Editing an antibody Fv against a Bacteroidota cytoskeletal protein

The target was a polymer-forming cytoskeletal protein from Bacteroidota, or possibly one domain of it.

Target sequence: MFGSKKTETVTTTPTKTTSSNGTSSALNSIVHGTKIDGKIHCEHDVRIDGTLKGSLTCDSKVIIGPTGLVDGDIECENAVIEGHFTGILTVRDSLQVKESANIKGDINTDKLVVHSGAVFNVSCLMKNEMITEKSSNGIYQEVE

Starting Fv: VH: QVQLVQSGAELKKPGSSVKVSCKASGYTITSSDMNWVKQAPGQGLEWIGRIRPKNGKTHYNQDFKDKATLTVDKSTNTAYMELSSLRSEDTAVYYCARGNLSGLTDWGQGTLVTVSS VL: DIQMTQSPSTLSASVGDRVTITCKASENIGVFLSWYQQKPGKAPKLLIYGASRLETGVPSRFSGSGSGTDFTLTISSLQPDDFATYYCGQMVSYPITFGQGTKVEVK

A model of the two together, with the target as the first chain:
Amino acid sequence: MFGSKKTETVTTTPTKTTSSNGTSSALNSIVHGTKIDGKIHCEHDVRIDGTLKGSLTCDSKVIIGPTGLVDGDIECENAVIEGHFTGILTVRDSLQVKESANIKGDINTDKLVVHSGAVFNVSCLMKNEMITEKSSNGIYQEVE
Amino acid sequence: QVQLVQSGAELKKPGSSVKVSCKASGYTITSSDMNWVKQAPGQGLEWIGRIRPKNGKTHYNQDFKDKATLTVDKSTNTAYMELSSLRSEDTAVYYCARGNLSGLTDWGQGTLVTVSS
Amino acid sequence: DIQMTQSPSTLSASVGDRVTITCKASENIGVFLSWYQQKPGKAPKLLIYGASRLETGVPSRFSGSGSGTDFTLTISSLQPDDFATYYCGQMVSYPITFGQGTKVEVK
């Protein structure tokens, strides 16, 4: 289940339909059996269970479900991959690669979690934001 | 059709400031970062900074952090760059450019700013 | 800062020639490199992103290759419309940086 806001509520009630009201704000869903060859731009979250060949830009979260197949380019704020991706994936914040995922290509992301079982044949760079030169704690810092 | 239209050429005296506008059409300005690029006469491209219109956050090239101020007016779908304390070295064509980590996909036509005494 | 170095700075060529321009990054940028074309008095135009992906509307005689630090833009058969200055650029790390440009001019 997905929704841009479900994260903070401690309630585990089943509803993603939750009635904190809000929202069934638009969720873009591309169901299994749909094929798109082209460019998509979404302001809201999108779930892909079908096939996309081309480019997807999303201001929010992209989910590639277990039956989803994307070949091309994705840029988004956050991504969760359970299906297949080949190409260039740019994630401004967090990428989560689930155990059923099969990913090939090139990735740029700020944070990465890869679950056991994923096929993850990628080159990955983690340089989305410049980190200041403050070195008060010994953490690696991006400096140029 | 995405289009970025910039304000017209400016002739300015040293010490003054200028505000260049970049009006977007064919997309909502909050959906992409807006970058600004300087090209001095006969020279290459130099990145000034970018603003993320969705939240107003900016990132400046260190060389321009005391020179340029980037803002956005979401209600008019327009980005702005203000250059302060103009000097002759600020004479250049200034471009706005829509872009993401895949590159600067759409460019304004450029605004010539000339600083002369 | 990631420095981008292009070569050659100027290239003389004739219509029909195969043209190759190189770009070297001072550190690994993966495939996150773009190529731009600029004609006098005009804004730059994106040609290639992701090192090798053609932007919509760009003729197929343009191609890009490379990864890591070494990149190449190739024009397979130069056309009159291709005389211009070409820039590479990276957006992996701030500040965004460009190569110094390669001017392709009539022989």
């Amino acid at each position: 289940m997905f929704g841009s806001k479900k994260t903070e509520t401690v309630t585990t009630t089943p509803t993603k339909t939750t009635s904190s009201n809000g929202t069934s704000s638009a969720l873009n869903s591309i169901v299994h059996g749909t094929k798109i060859d082209g460019k998509i731009h979404c302001e809201h979250d999108v779930r892909i269970d079908g096939t996309l060949k081309g480019s997807l830009t999303c201001d929010s979260k992209v989910i590639i479900g277990p039956t989803g197949l994307v070949d091309g380019d994705i840029e988004c704020e956050n991504a969760v991959i359970e299906g297949h991706f080949t190409g260039i994936l740019t994630v401004r914040d967090s990428l989560q690669v689930k155990e059923s995922a099969n990913i090939k290509g090139d990735i740029n992301t700020d944070k990465l979690v890869v679950h056991s079982g994923a096929v993850f044949n990628v080159s990955c760079l983690m340089k989305n934001e410049m980190i200041t030169e403050k070195s008060s704690n010994g953490i690696y810092q991006e400096v140029e | 059709q995405v289009q970025l239209v910039q304000s017209g050429a400016e002739l300015k005296k040293p010490g003054s400031s200028v505000k260049v506008s970049c009006k977007a059409s064919g997309y909502t300005i909050t959906s992409s970062d807006m970058n600004w690029v300087k090209q001095a006469p006969g020279q290459g491209l130099e990145w000034i900074g970018r603003i993320r219109p969705k939240n107003g956050k900016t990132h400046y090239n260190q060389d321009f952090k005391d020179k340029a101020t980037l803002t956005v007016d979401k209600s008019t779908n327009t980005a702005y760059m203000e250059l302060s304390s103009l000097r002759s070295e600020d004479t250049a064509v200034y471009y706005c450019a829509r872009g993401n980590l895949s590159g600067l996909t759409d460019w304004g036509q450029g605004t010539l700013v000339t600083v002369s005494s | 800062d990631i420095q981008m170095t292009q070569s050659p700075s100027t290239l003389s060529a004739s219509v029909g020639d195969r043209v190759t321009i190189t770009c070297k990054a001072s550190e690994n940028i993966g495939v996150f490199l773009s190529w731009y074309q600029q004609k006098p008095g005009k804004a730059p135009k994106l040609l290639i992103y992701g090192a090798s992906r053609l932007e919509t509307g760009v003729p197929s005689r343009f191609s890009g290759s490379g990864s890591g630090t070494d990149f190449t833009l190739t024009i397979s058969s130069l056309q009159p419309d291709d005389f211009a200055t070409y820039y590479c650029g990276q957006m992996v790390s701030y500040p965004i940086t460009f190569g110094q440009g390669t001017k392709v001019e009539v022989k």

The site spanned strands carrying His41, Asp73, Glu75, Ile88, Thr90, Asp106 to Asn108 and Leu125, with Glu43, Asp59, Glu77, Arg92 and Lys127 in loops. Every structure and outcome here was computed, and none was measured in a lab.

H: and L: mark the binder's heavy and light chains, each numbered sequentially, and unprefixed residues are the target's. The starting Fv was the first baseline.

The H:R52H + L:R53Y candidate's predicted engagement with the target faded sharply, leaving no reliable pose. H:Arg52 in CDR-H2 had only grazed Arg92, but L:Arg53 in CDR-L2 had lain against Ile88 and formed a salt bridge with Asp73. Tyrosine cannot supply that charge, which may have been the problem.

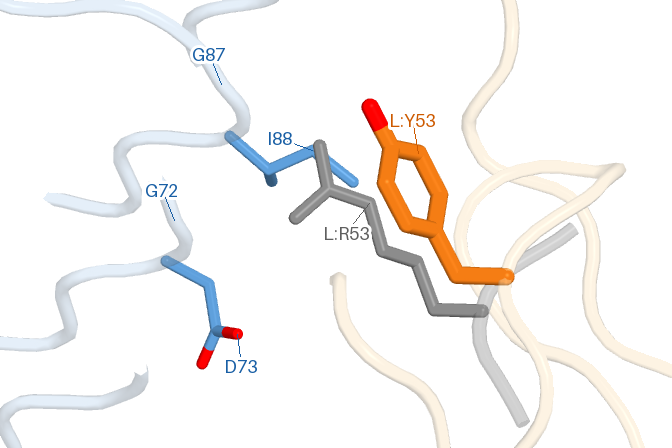
L:R53Y near Asp73 and Ile88, with the old side chain gray, the new one orange and target residues blue. The close-ups each come from a single predicted structure, whose polar contacts are dashed; the text counts only contacts that most of the models share.

L:R53M + L:S93D was predicted to be a far weaker binder than the baseline, again without a dependable pose. L:Ser93 in CDR-L3 had merely brushed Lys127. Methionine kept a long side chain at L:53 but dropped the charge, so the Asp73 salt bridge was the likely loss common to both candidates.

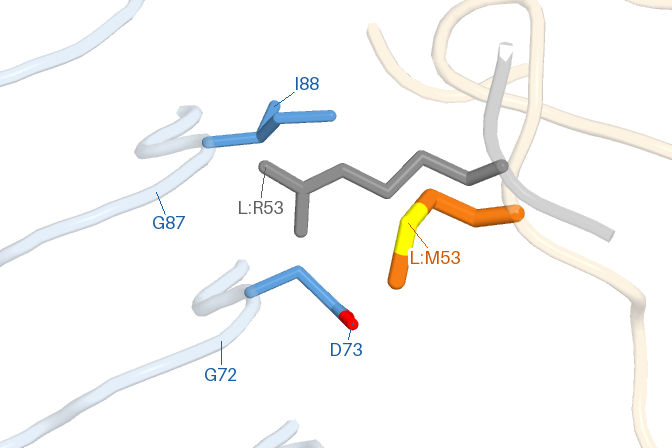
L:R53M near Asp73 and Ile88.

With H:S102D + L:G50I, the binder ended up binding much worse in the prediction, and could not be placed with confidence. H:Ser102 in CDR-H3 had sat at the edge of Glu75, which could repel an aspartate. L:Gly50 in CDR-L2 had hardly reached Ile88, though a branched isoleucine may have fitted poorly there.

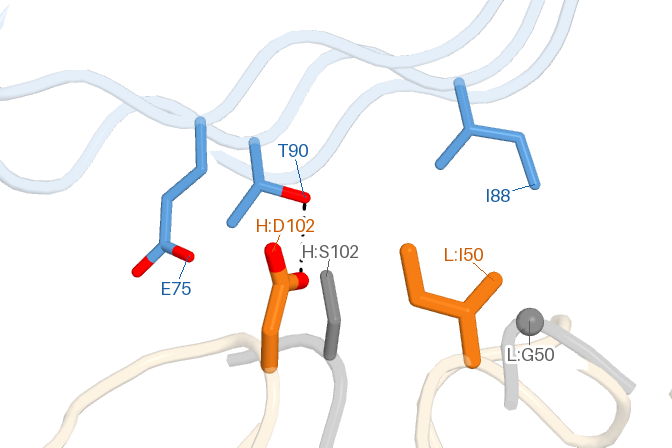
H:S102D and L:G50I near Glu75, Ile88 and Thr90.

H:T30I + L:S93N was expected to roughly match the baseline, which stayed. H:Thr30 in CDR-H1 had skimmed Asp59, and isoleucine found no consistent partner. L:Asn93 touched Met126, Lys127 and Asn128 only lightly, so little was lost or gained.

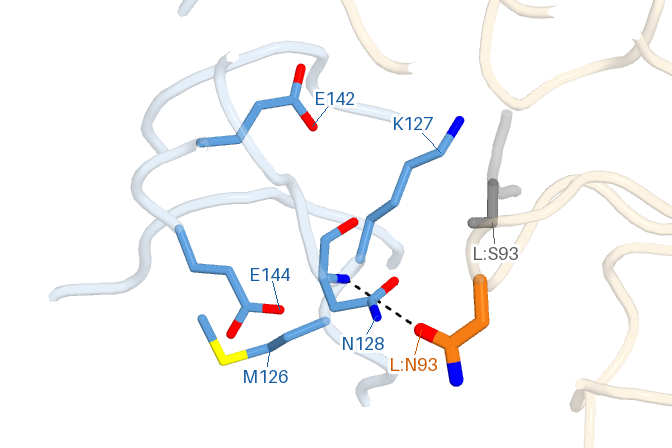
L:S93N near Met126, Lys127 and Asn128.

The H:K54S + L:G50Y candidate's predicted affinity increased, and it became the baseline. H:Lys54 in CDR-H2 had scarcely met Asp59, whereas the short serine hydrogen-bonded to it. L:Tyr50 laid a ring against hydrophobic Ile88, where glycine had offered no side chain. Either gain could have outweighed what the shifted pose gave up: L:Tyr49's hold on Asp73 and L:Arg53's packing against Ile88.

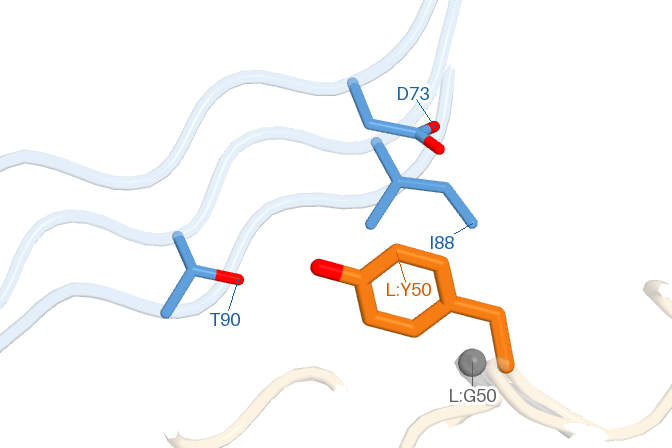
L:G50Y near Asp73, Ile88 and Thr90.

Once H:N100D + L:Y50G was introduced, the modelled interaction weakened greatly and no credible pose remained. H:Asn100 in CDR-H3 had rested against Glu75, so aspartate probably set acid against acid. The return to glycine also removed the ring from Ile88.

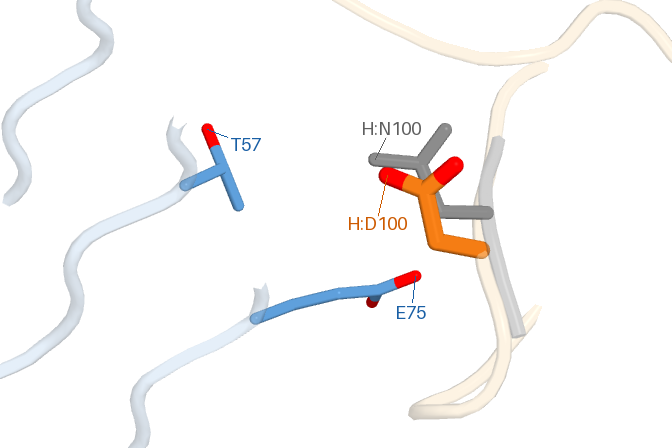
H:N100D near Thr57 and Glu75.

The H:S31G + L:Y50Q candidate's computed engagement fell steeply, and its placement was uncertain. H:Ser31 in CDR-H1 had been leaning on His41, and glycine left no side chain to do so. Flexible, polar glutamine was probably also a poor substitute for tyrosine against Ile88.

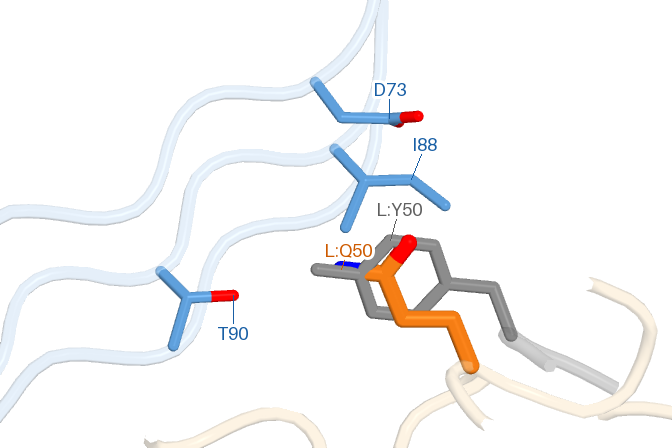
L:Y50Q near Asp73, Ile88 and Thr90.

H:R52L + H:L101R was predicted to be a stronger binder and was carried forward. H:Arg52 had by then formed a salt bridge with Glu77, but also pressed against the like-charged Arg92. Leucine shed both and packed against Asp59. In CDR-H3, H:Leu101 had only grazed Glu75, while arginine lay against it with a backbone hydrogen bond. The pose moved, and L:Asn28 gained a backbone hydrogen bond to Lys127. Less repulsion and a closer fit at Glu75 were both plausible causes.

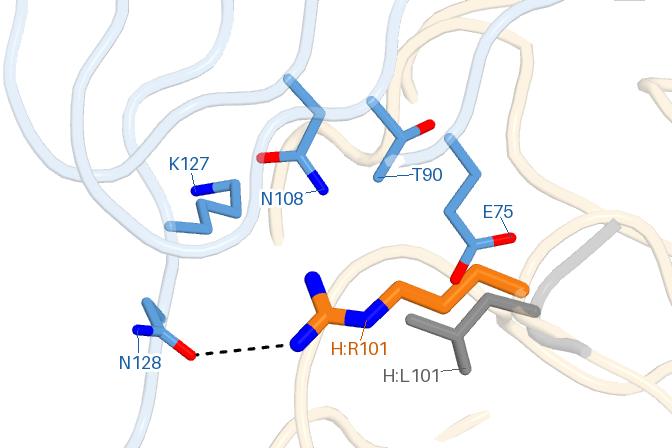
H:L101R near Glu75, Thr90, Asn108 and Lys127.

As for H:S31E + L:F32W, the binder ended up binding better in the prediction, making this the baseline. H:Glu31 kept serine's packing and backbone hydrogen bond with His41. In CDR-L1, L:Phe32 had covered Ile88, Ile107, Asn108 and Leu125. Tryptophan kept these, reached Asp106 and hydrogen-bonded to Thr90, so its larger ring, with an NH donor, seemed the likelier contributor. As the pose adjusted, H:Arg101 met Thr90 and L:Val31 met Ile88, while L:Asn28 lost its bond to Lys127.

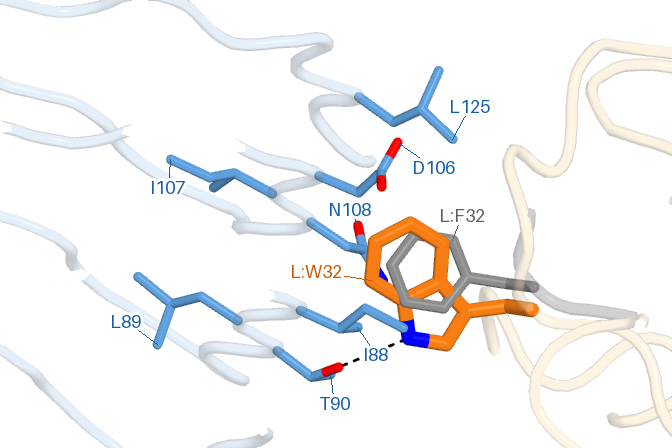
L:F32W near Ile88, Thr90, Asp106, Ile107, Asn108 and Leu125.

Against H:S102R + L:Y50H, the baseline was expected to remain much the better binder. H:Ser102 had lightly touched Glu75, but arginine landed near Lys39, another positive charge. L:His50 still packed on Asp73 and Ile88 as tyrosine had. The binder shifted, gaining CDR-L3 contacts with Glu129 but losing L:Val92's backbone hydrogen bond to Asn108. That loss and the repulsion may both have counted.

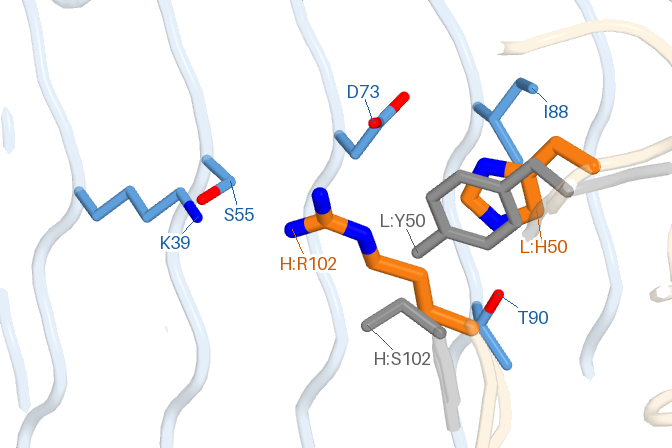
L:Y50H and H:S102R near Lys39, Asp73 and Ile88.

The H:L52Y + L:W32Q candidate's predicted affinity decreased markedly. H:Tyr52 gave up leucine's packing on Asp59 and only brushed Arg92. L:Gln32 offered a hydrogen bond to Asn108 in place of tryptophan's broad coverage and its bond to Thr90, probably a poor trade on this partly hydrophobic patch. The altered pose also broke H:Lys57's salt bridge with Glu77.

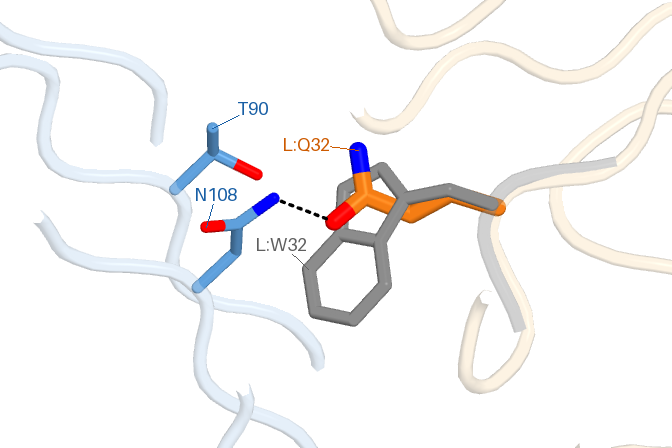
L:W32Q near Thr90 and Asn108, with the old binder laid onto the new pose.

Once H:S54N + H:N100D went in, the modelled interaction weakened severely. H:Asn54 still rested on Glu43 but lost serine's hydrogen bond to Asp59. H:Asp100 stayed against Glu75, with a like charge replacing asparagine's hydrogen bond, which supported the earlier suspicion of repulsion. H:Arg101 gained a bond to Asn108, but L:Val92 lost its own, and H:Leu52 left Asp59.

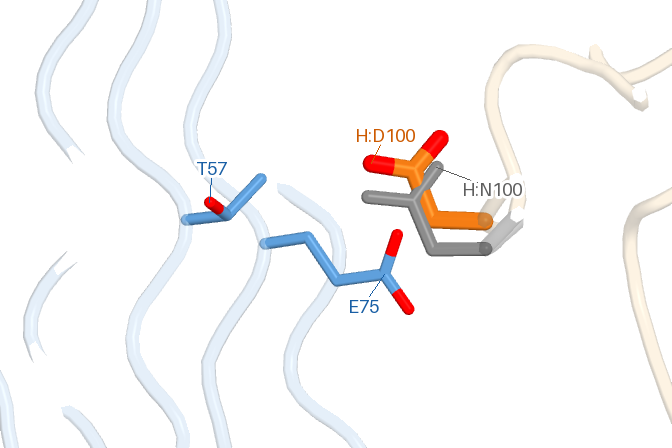
H:N100D near Thr57 and Glu75.

The H:T30L + L:V31I candidate's predicted engagement remained about steady, so the baseline stood. H:Leu30 kept the backbone hydrogen bond to His41 and packed against Glu43, where threonine had hydrogen-bonded. L:Ile31 in CDR-L1 covered Ile88 and Asp106 just as valine had. A shift brought L:Val92 against Lys127 and cost H:Asn100 its bond to Glu75, so gains and losses may have cancelled.

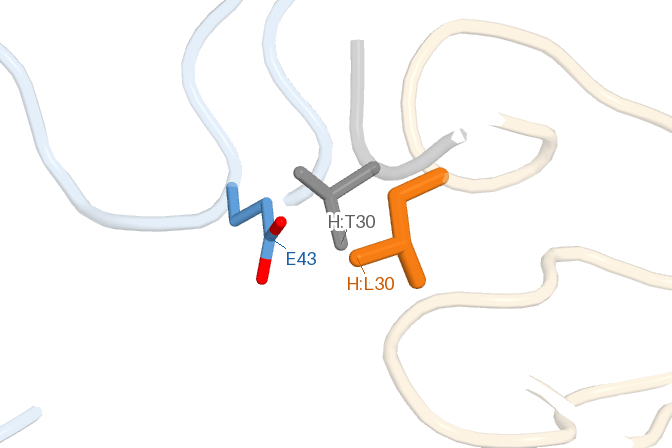
H:T30L near Glu43.

H:L52Y + L:Y50S was computed to be a far weaker binder than the baseline. H:Tyr52 again left Asp59, this time with no stable partner. L:Ser50 hardly reached Ile88, apparently too small to replace tyrosine's packing there and on Asp73. In the new pose H:Arg101 bonded to Asn108, but H:Thr30 lost its bond to His41 and H:Ser54 came off Glu43.

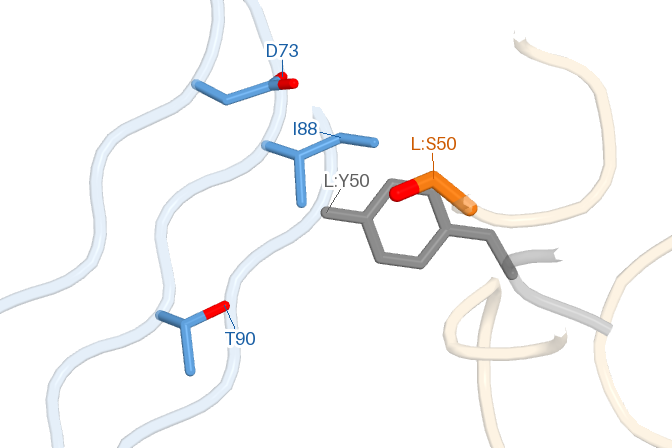
L:Y50S near Asp73, Ile88 and Thr90.

With H:E31T + L:W32Y, the binder ended up binding much worse in the prediction. H:Thr31 still touched His41 but lacked the backbone hydrogen bond. L:Tyr32 kept Ile88, Asn108 and the bond to Thr90, yet missed Asp106, Ile107 and Leu125, suggesting that coverage mattered beyond the hydrogen bond. The shift also pulled H:Leu52 off Asp59, and relieving like-charge contacts at Glu75 and Arg92 did not make up the difference.

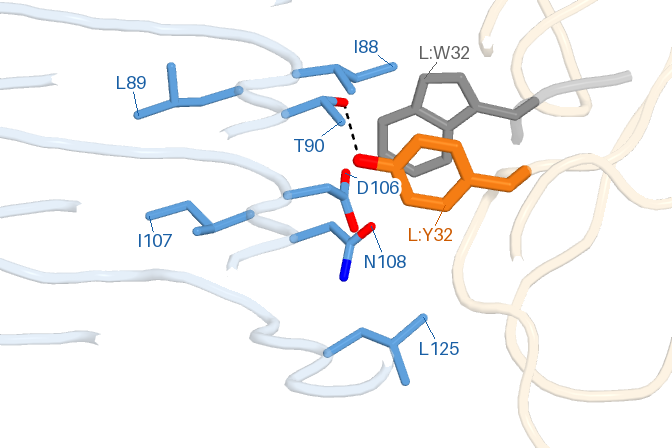
L:W32Y near Ile88, Thr90, Asp106, Asn108 and Leu125.

The best design overall carried H:S31E + H:R52L + H:K54S + H:L101R + L:F32W + L:G50Y. It was predicted to bind far better than the starting Fv, with a confidently modelled interface.

Final Fv: VH: QVQLVQSGAELKKPGSSVKVSCKASGYTITESDMNWVKQAPGQGLEWIGRILPSNGKTHYNQDFKDKATLTVDKSTNTAYMELSSLRSEDTAVYYCARGNRSGLTDWGQGTLVTVSS VL: DIQMTQSPSTLSASVGDRVTITCKASENIGVWLSWYQQKPGKAPKLLIYYASRLETGVPSRFSGSGSGTDFTLTISSLQPDDFATYYCGQMVSYPITFGQGTKVEVK

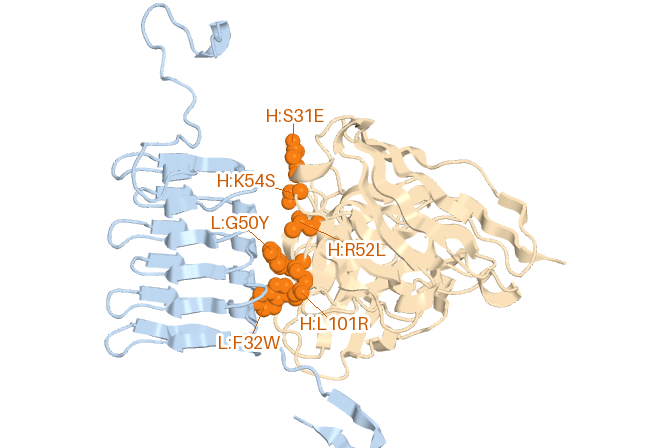
The whole final complex, with the target pale blue, the binder pale orange and side chains that differ from the start as orange spheres.

Since edits always came in pairs, each position's preference was an inference. On the light chain, the predictions favored tryptophan at L:32, spanning Ile88 to Leu125 and bonding to Thr90, tyrosine at L:50 against Ile88 and Asp73, and arginine at L:53 to pair with Asp73. On the heavy chain they favored neutral asparagine at H:100 and arginine at H:101 around Glu75, leucine at H:52 and a small hydroxyl at H:54 against Asp59, and a backbone hydrogen bond from H:31 to His41. H:30, L:31 and L:93 tolerated some substitution.

The predictions argued against shrinking the aromatics at L:32 and L:50, removing the charge at L:53, or putting tyrosine at H:52. They also disfavored adding like charges, whether aspartate beside Glu75 or arginine beside Lys39.